# Side-chain swaps in a nanobody against a cupin type-2 domain-containing protein

The target is a cupin type-2 domain-containing protein: MQQLPTFPTISPDDGVERTVLSEAPELMVVSFRFKTGAEGKLHSHPHVQSTYVASGSFRFYRDGEAYDLQKGDSLVVPGHIEHGCLCLEEGELIDCFTPRRDDFL

The starting nanobody, numbered sequentially and not by an antibody scheme: EVQLVESGGGLVQPGRSLTLSCAASGFTIDGTLMGWYRQAPGKQRELVAAIFGSNNNYADSVKGRFTISRDNAKNSIYLQMNSLRPEDTALYYCAAKLFKDGKKLEYWGQGTQVTVSS

Structure prediction before any mutation:
Amino acid sequence: MQQLPTFPTISPDDGVERTVLSEAPELMVVSFRFKTGAEGKLHSHPHVQSTYVASGSFRFYRDGEAYDLQKGDSLVVPGHIEHGCLCLEEGELIDCFTPRRDDFL
Amino acid sequence: EVQLVESGGGLVQPGRSLTLSCAASGFTIDGTLMGWYRQAPGKQRELVAAIFGSNNNYADSVKGRFTISRDNAKNSIYLQMNSLRPEDTALYYCAAKLFKDGKKLEYWGQGTQVTVSS
């Protein structure tokens, strides 16, 4: 049985940990773990992103709107759309990207 | 009860400055998407500036002249308006926006008038 690849955990910002979970050229899944009060800084990228709240709670900013998200909630960020988040209760976001984020490899 | 109360508007000469204040009650502004909007007579309401976390956003027409800021201790946001022009004349509103439980929640103040005239 082929063993699944593993990827290192890095800290891109204070209170945030990032781990690539799986990837192919067309698609990538990434874990982001946040401490309470930590921010995912505002940015944009050409990749389409789907974000799923695996645990905790977040205030997610997308294209001039803010969304309170709980465990099980999900939303899509179209390519080039500015987004970020504030962790309200320590938790994990699972981000899916298409195409993959080469800058995370 | 959520309330947003604007103050600081008035009549000023072109080139002068004003500071608008928006005091919030009924919720904590830290981490809330807040903004300043304005509406001139016969025009649609437009975004002037917004603040979310550590980030600020401005309409092109006010970049370099207006600055939004937040004071969490006073539960207030501010708009510093420098180099005012007659076209900045409008009713200025403070707003807080959030989607929660599938609903868009919007809270607006009553507005404060800014008039820029000789």

The structures and binding effects described here, however plausible, are computed predictions and have not been measured.

## 1. Gly31Tyr and Leu98Phe

Against the target, the variant carrying Gly31Tyr and Leu98Phe is predicted to perform worse than the starting design. Originally, Gly31 in the binder's CDR1 loop hydrogen-bonds through its backbone to target Arg59, while Leu98 in CDR3 rests against target Arg59, Ala66, Tyr67 and Asp68. With aromatic rings at both positions, the nanobody cannot be placed reliably. Added bulk is a plausible cause, though neither swap can be blamed individually. The starting design remains the current lead.

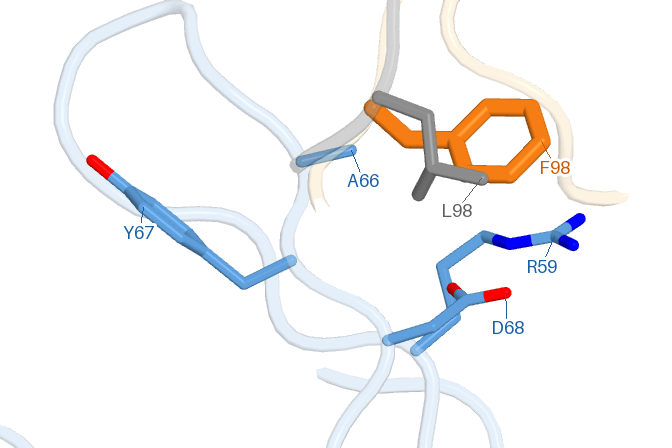
Leu98Phe beside target Arg59, Ala66, Tyr67 and Asp68, with the old side chain in gray, the new one in orange and target residues in blue. Throughout, dashed lines are the polar contacts of just the one model drawn; the description keeps to bonds found in a majority of the models.

## 2. Ser54Ile

Ser54Ile weakens predicted binding. In the current lead, this CDR2 serine forms a hydrogen bond with Glu39 on a target strand. Isoleucine has no hydroxyl to offer and would bring a branched hydrocarbon up to a charged carboxylate, which may explain why no dependable binding geometry emerges. Ser54 stays.

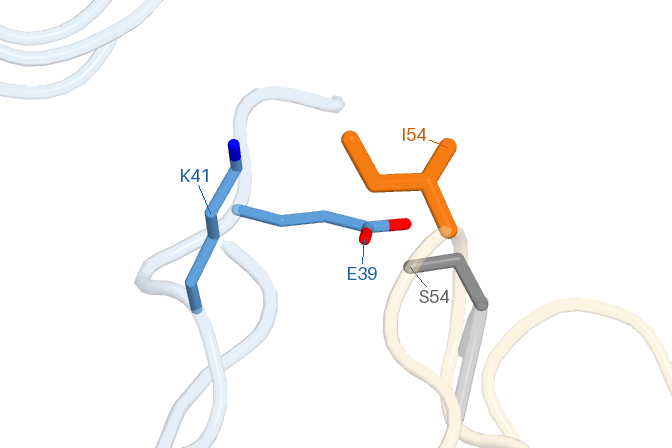
Ser54Ile, shown with target Glu39 and Lys41.

## 3. Leu33Asp

Following Leu33Asp, the target is expected to be bound less well than by the current lead. Leu33 in CDR1 lies against target Tyr61, Glu65 and Ala66, whereas the variant has no well-defined position on the target. Aspartate offers less nonpolar surface and would put a negative charge near that of Glu65, both probably unfavorable. Leucine is retained.

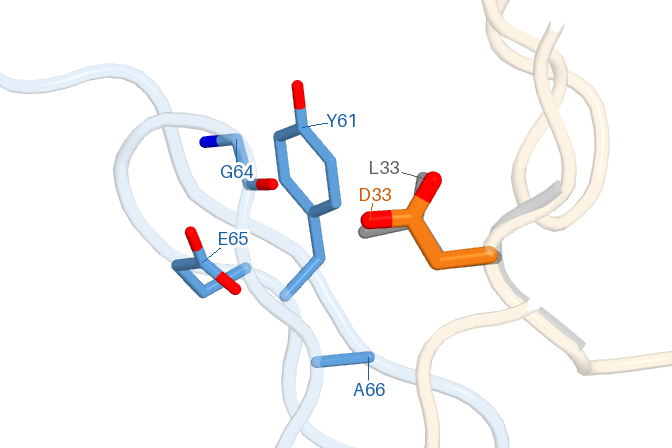
Leu33Asp overlaid on the earlier design's pose, near target Tyr61, Gly64, Glu65 and Ala66.

## 4. Asn55Phe and Phe99Ile

Modelled in complex with the target, the variant combining Asn55Phe and Phe99Ile appears to be a stronger binder. In CDR2, Asn55 touches only target Leu42, while the larger phenylalanine also reaches Lys41 and Gly84. In CDR3, Ile99 does what Phe99 did: its side chain meets target Glu65 and Tyr67, and its backbone hydrogen-bonds to the backbone of Ala66 and Asp68, much as neighboring β-strands pair.

Only position 55 gains contacts, but that does not establish which swap is responsible. Both are carried forward in the new lead.

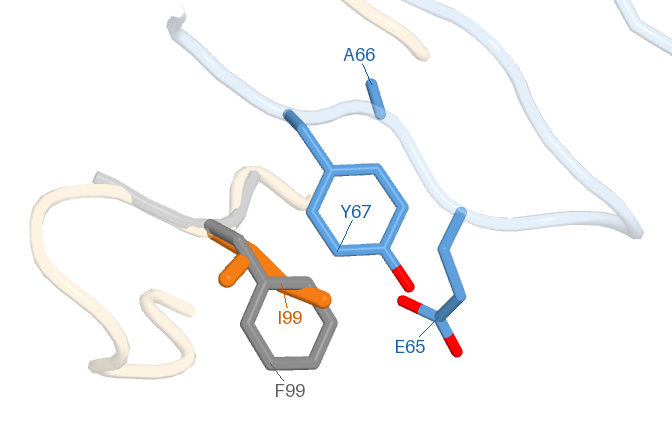
Phe99Ile alongside target Glu65, Ala66 and Tyr67.

## 5. Ile99Phe

As a result of Ile99Phe, much of the predicted affinity toward the target is lost. The swap restores the original CDR3 residue while leaving Phe55 in place, and the complex, including its pairing with target Ala66 and Asp68, becomes uncertain.

This comparison isolates position 99. In the presence of Phe55, isoleucine matters greatly, although its contacts look just like those of the starting phenylalanine and do not reveal why. The current lead keeps Ile99.

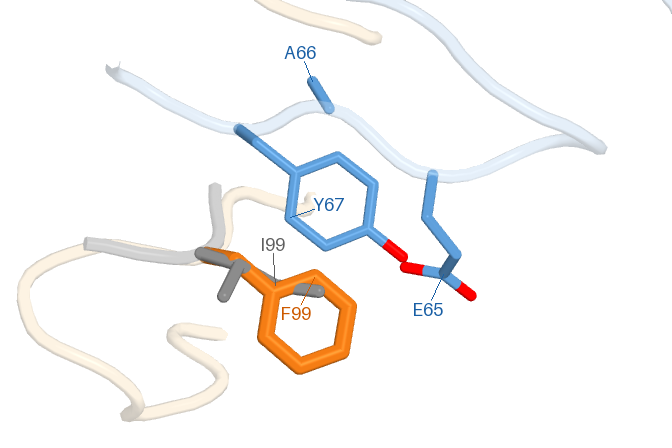
Ile99Phe, shown with target Glu65, Ala66 and Tyr67.

## 6. Phe52Glu

The computed consequence of Phe52Glu is greatly weakened binding. Phe52 in CDR2 covers a patch of target strands formed by Arg59, Tyr61, Cys85 and Leu86. With glutamate there, no convincing complex forms. Although a carboxylate could in principle pair with Arg59, the rest of the patch is largely nonpolar, and burying a charge in place of a ring is probably costly. Phe52 stays.

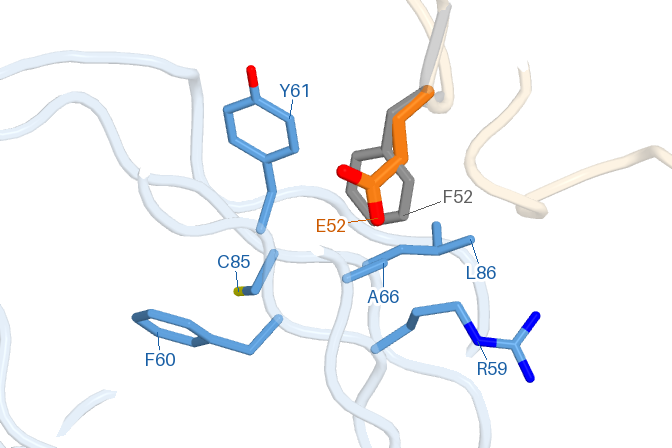
Phe52Glu superimposed on the earlier design's pose, among target residues including Arg59, Tyr61, Cys85 and Leu86.

## 7. Leu98Lys

Against the target, the Leu98Lys variant is predicted to perform far worse than the current lead. Leucine's fit against target Arg59, Ala66, Tyr67 and Asp68 gives way to an unresolved binding mode. Lysine might seem a good partner for Asp68, but its charge would also lie near Arg59. The site likely suits a compact hydrocarbon that can rest along the nonpolar parts of these residues. Leu98 is kept.

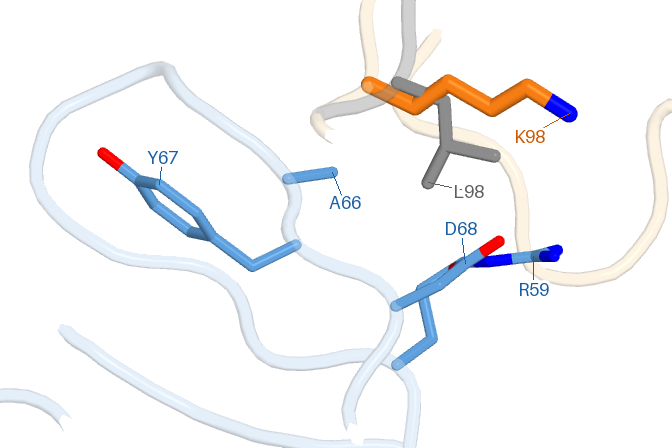
Leu98Lys next to target Arg59, Ala66, Tyr67 and Asp68.

## 8. Thr32Ile

Thr32Ile improves predicted binding. Thr32 in CDR1 hydrogen-bonds to target Arg59 in the starting design, but in the current lead it only grazes that residue, as does the isoleucine that replaces it. Giving up the hydroxyl therefore probably costs little.

The visible gain lies elsewhere, as binder Phe55 now reaches target Glu39. A small adjustment of the loops may be involved, since the local contacts do not explain the result. This variant becomes the current lead.

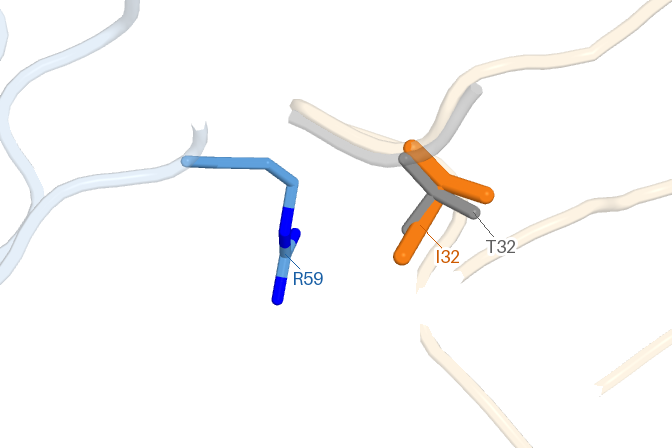
Thr32Ile beside target Arg59.

## 9. Ile99Leu

Following Ile99Leu, the target is expected to be bound far less well than by the current lead. Ile99 lies against target Glu65 and Tyr67 and pairs with the backbone of that strand, yet its isomer yields no trustworthy placement. The two side chains share size and nonpolar character but branch at different carbons, which suggests that shape matters here. Ile99 remains.

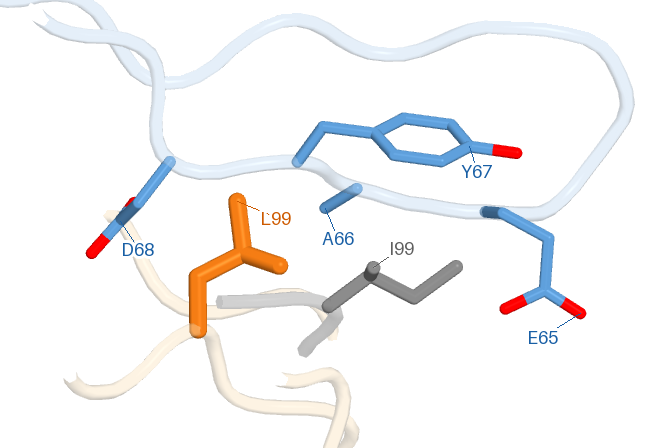
Ile99Leu laid over the earlier design's pose, with target Glu65, Ala66, Tyr67 and Asp68.

## 10. Gly53Asn and Lys104Arg

Modelled with the target, the variant bearing Gly53Asn and Lys104Arg appears to be a much weaker binder. In CDR2, Asn53 presses against target Glu39, which glycine only brushed. In CDR3, Arg104 preserves lysine's salt bridge to target Glu65.

The losses fall on nearby binder residues: Ser54 gives up its backbone hydrogen bond to Glu39, and Phe55 parts from target Glu39 and Lys41. This suggests that the asparagine displaces CDR2, although a contribution from the arginine cannot be excluded. Neither swap is kept.

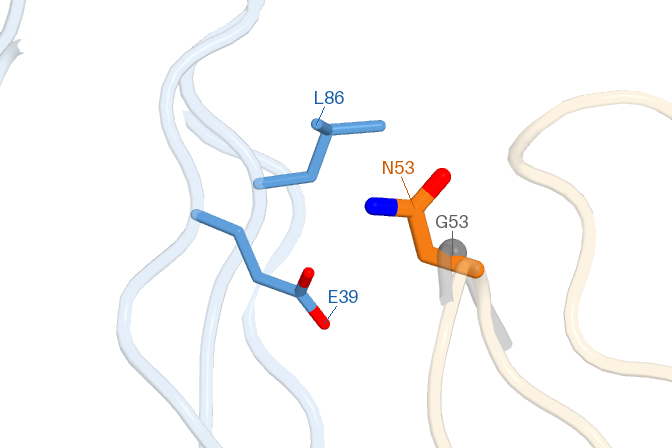
Gly53Asn, shown with target Glu39 and Leu86.

## 11. Leu33Arg

As a result of Leu33Arg, predicted affinity falls sharply. Leucine's contacts with target Tyr61, Glu65 and Ala66 are replaced by no clear arrangement, even though arginine complements the charge of Glu65. Taken with Leu33Asp, this suggests that the position depends on nonpolar fit and is poorly served by either charge. The current lead is unchanged.

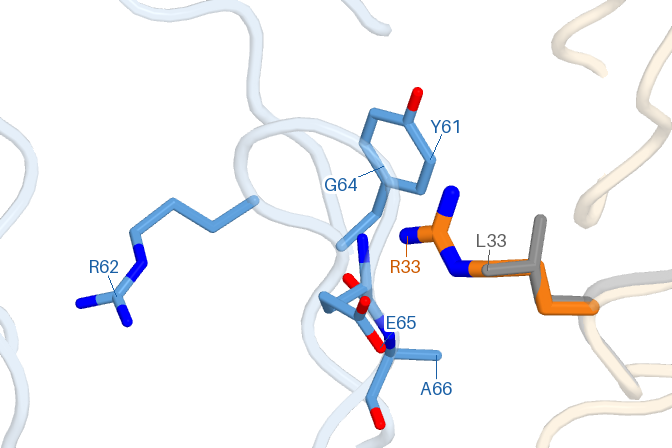
Leu33Arg overlaid on the earlier design's pose, near target Tyr61, Arg62, Gly64, Glu65 and Ala66.

## 12. Phe52Trp

The predicted consequence of Phe52Trp is severely weakened binding. Tryptophan preserves the aromatic character with which Phe52 meets target Arg59, Tyr61, Cys85 and Leu86, but the variant does not settle into a credible complex. Its fused rings may be too large for the space, so aromaticity alone seems insufficient. Phenylalanine is retained.

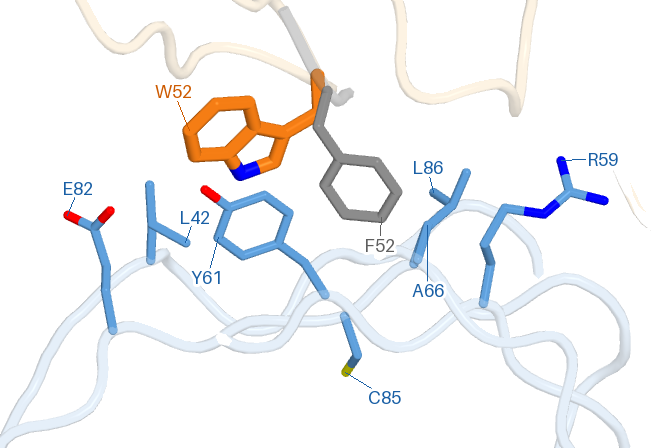
Phe52Trp superimposed on the earlier design's pose, among target residues including Leu42, Arg59, Tyr61, Cys85 and Leu86.

## 13. Gly31Gln

Against the target, the Gly31Gln variant is computed to perform far worse than the current lead. Gly31 engages target Arg59 through its backbone, and with glutamine the binding geometry is left in doubt. Glutamine has the same backbone groups, so the likely difficulty is a lack of room or a loop conformation that glycine adopts more easily. Either would also fit the earlier variant containing Tyr31. Gly31 stays.

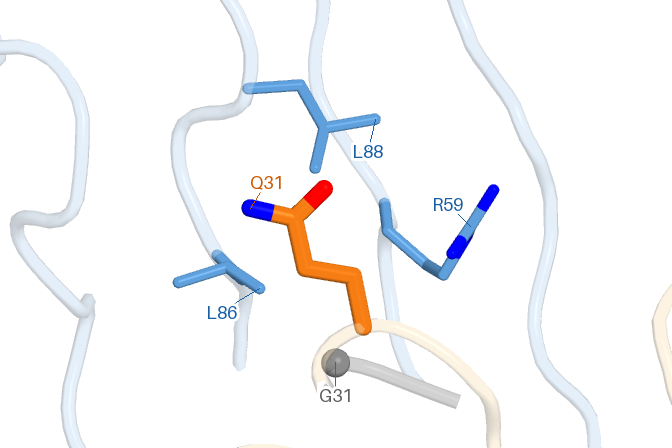
Gly31Gln near target Arg59, Leu86 and Leu88.

## 14. Ser54Asn

Ser54Asn greatly weakens predicted binding. In the current lead, Ser54 holds target Glu39 through both its backbone and its hydroxyl. Asparagine can also donate hydrogen bonds, yet no reliable interface results. Since isoleucine is also unfavorable, the position seems to need a small residue whose donor sits close to the main chain. Serine is kept.

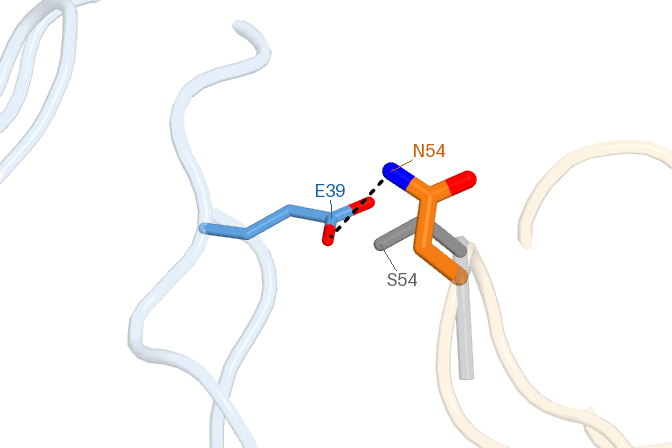
Ser54Asn beside target Glu39.

## 15. Phe55Ser

Following Phe55Ser, the target is expected to be bound better than by the current lead. Phe55 spreads across target Glu39, Lys41 and Leu42. Serine retains only the contact with Leu42, but adds a hydrogen bond to the backbone of that loop residue. Elsewhere, binder Leu98 loses touch with target Tyr67.

A well-placed hydrogen bond may be worth more here than a large ring lying among charged side chains. Ser55 joins Ile32 and Ile99 in the new lead.

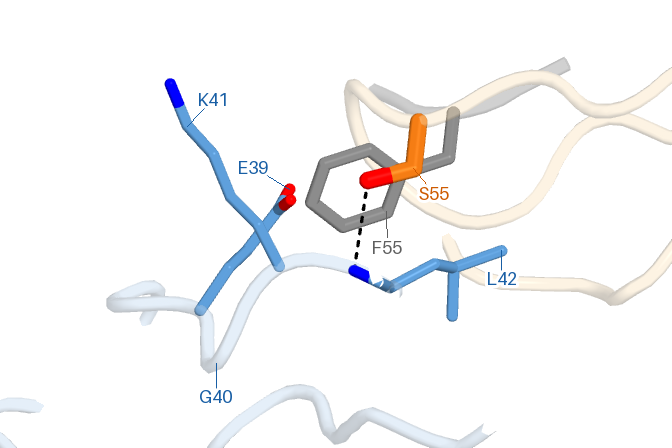
Phe55Ser alongside target Glu39, Gly40, Lys41 and Leu42.

## 16. Lys100Thr and Lys104Tyr

In the modelled complex, the variant with Lys100Thr and Lys104Tyr appears to be a far weaker binder. Both CDR3 lysines face acidic target residues: Lys100 lies against Asp68, and Lys104 forms a salt bridge with Glu65. Their neutral replacements leave the nanobody without a secure orientation. Lost charge complementarity is a reasonable explanation, though the share of each swap is unknown. Both lysines remain.

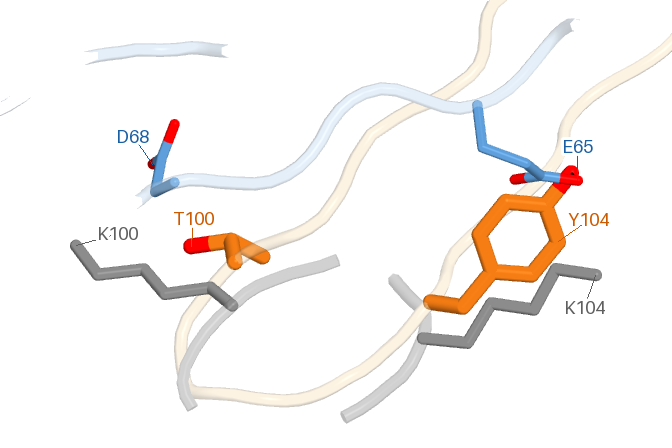
Lys100Thr and Lys104Tyr, shown with target Glu65 and Asp68.

## 17. Ile99Tyr

As a result of Ile99Tyr, predicted affinity is neither appreciably gained nor lost. Tyrosine maintains the contacts with target Glu65 and Tyr67 and the backbone pairing with Ala66 and Asp68. Binder Leu98 also regains Tyr67, and binder Lys100 forms a salt bridge with Asp68, without net benefit.

Position 99 can thus accommodate a ring. The contacts do not explain why tyrosine is tolerated when phenylalanine, in an earlier lead, was not. The current lead keeps Ile99.

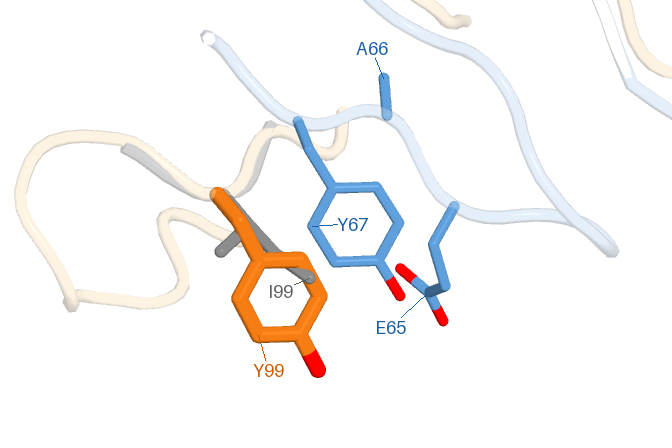
Ile99Tyr next to target Glu65, Ala66 and Tyr67.

## 18. Ile99Leu in the Ser55 background

The computed consequence of Ile99Leu is, again, greatly weakened binding. This time the complex is defined well enough to inspect. Leu99 keeps the backbone pairing and the contact with target Tyr67, but no longer touches Glu65. That glutamate trades its salt bridge with binder Lys104 for one with binder Lys97, while binder Leu98 regains Tyr67. The rearrangement around Glu65 may cost more than the new contacts return, and the swap is not kept.

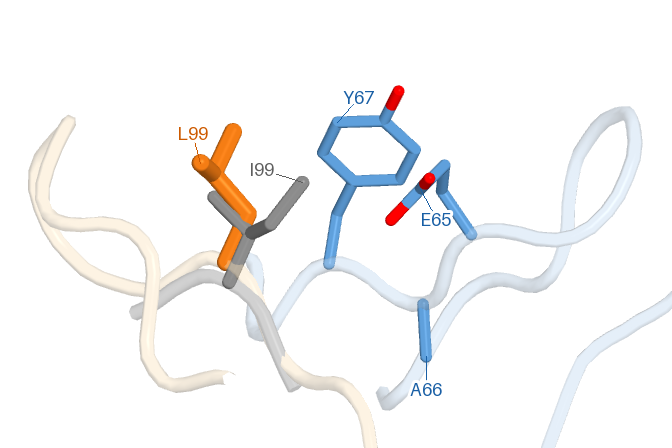
Ile99Leu alongside target Glu65, Ala66 and Tyr67.

## The final design and what the target wants

The best design of the series is variant 15, which carries Thr32Ile, Asn55Ser and Phe99Ile relative to the start and is predicted to bind far better.

Its sequence is: EVQLVESGGGLVQPGRSLTLSCAASGFTIDGILMGWYRQAPGKQRELVAAIFGSSNNYADSVKGRFTISRDNAKNSIYLQMNSLRPEDTALYYCAAKLIKDGKKLEYWGQGTQVTVSS

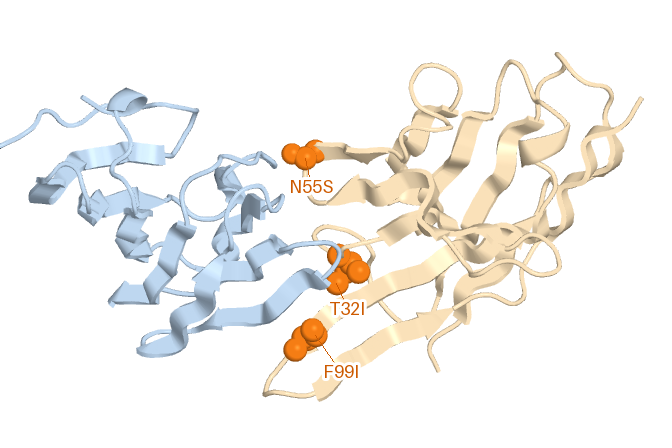
The whole final complex, with the target in pale blue, the binder in pale orange and the side chains that differ from the start as orange spheres.

The predictions favor a nonpolar center of closely matched size. Binder Leu33, Phe52 and Leu98 cover the target strands around Arg59, Tyr61 and Ala66. Every charged replacement tried at these positions is disfavored, even with an opposite charge nearby, as is the larger tryptophan at 52. In CDR1, glycine is preferred at 31, where the backbone meets target Arg59, and isoleucine is preferred to threonine at 32.

In CDR2, the predictions favor small polar side chains. Ser54 hydrogen-bonds to target Glu39 and Ser55 to the backbone of target Leu42, while the unchanged Asn57 bonds to target Tyr61 and Glu82 in the final model. Larger residues are best avoided at 54, and keeping Gly53 is prudent, though it is changed only as part of a pair.

In CDR3, they favor backbone pairing between position 99 and target Ala66 and Asp68, with isoleucine or tyrosine as the side chain. Leucine and phenylalanine fare much worse than isoleucine in the backgrounds tried. Lys100 and Lys104 complement target Asp68 and Glu65, and the predictions argue against removing both positive charges together.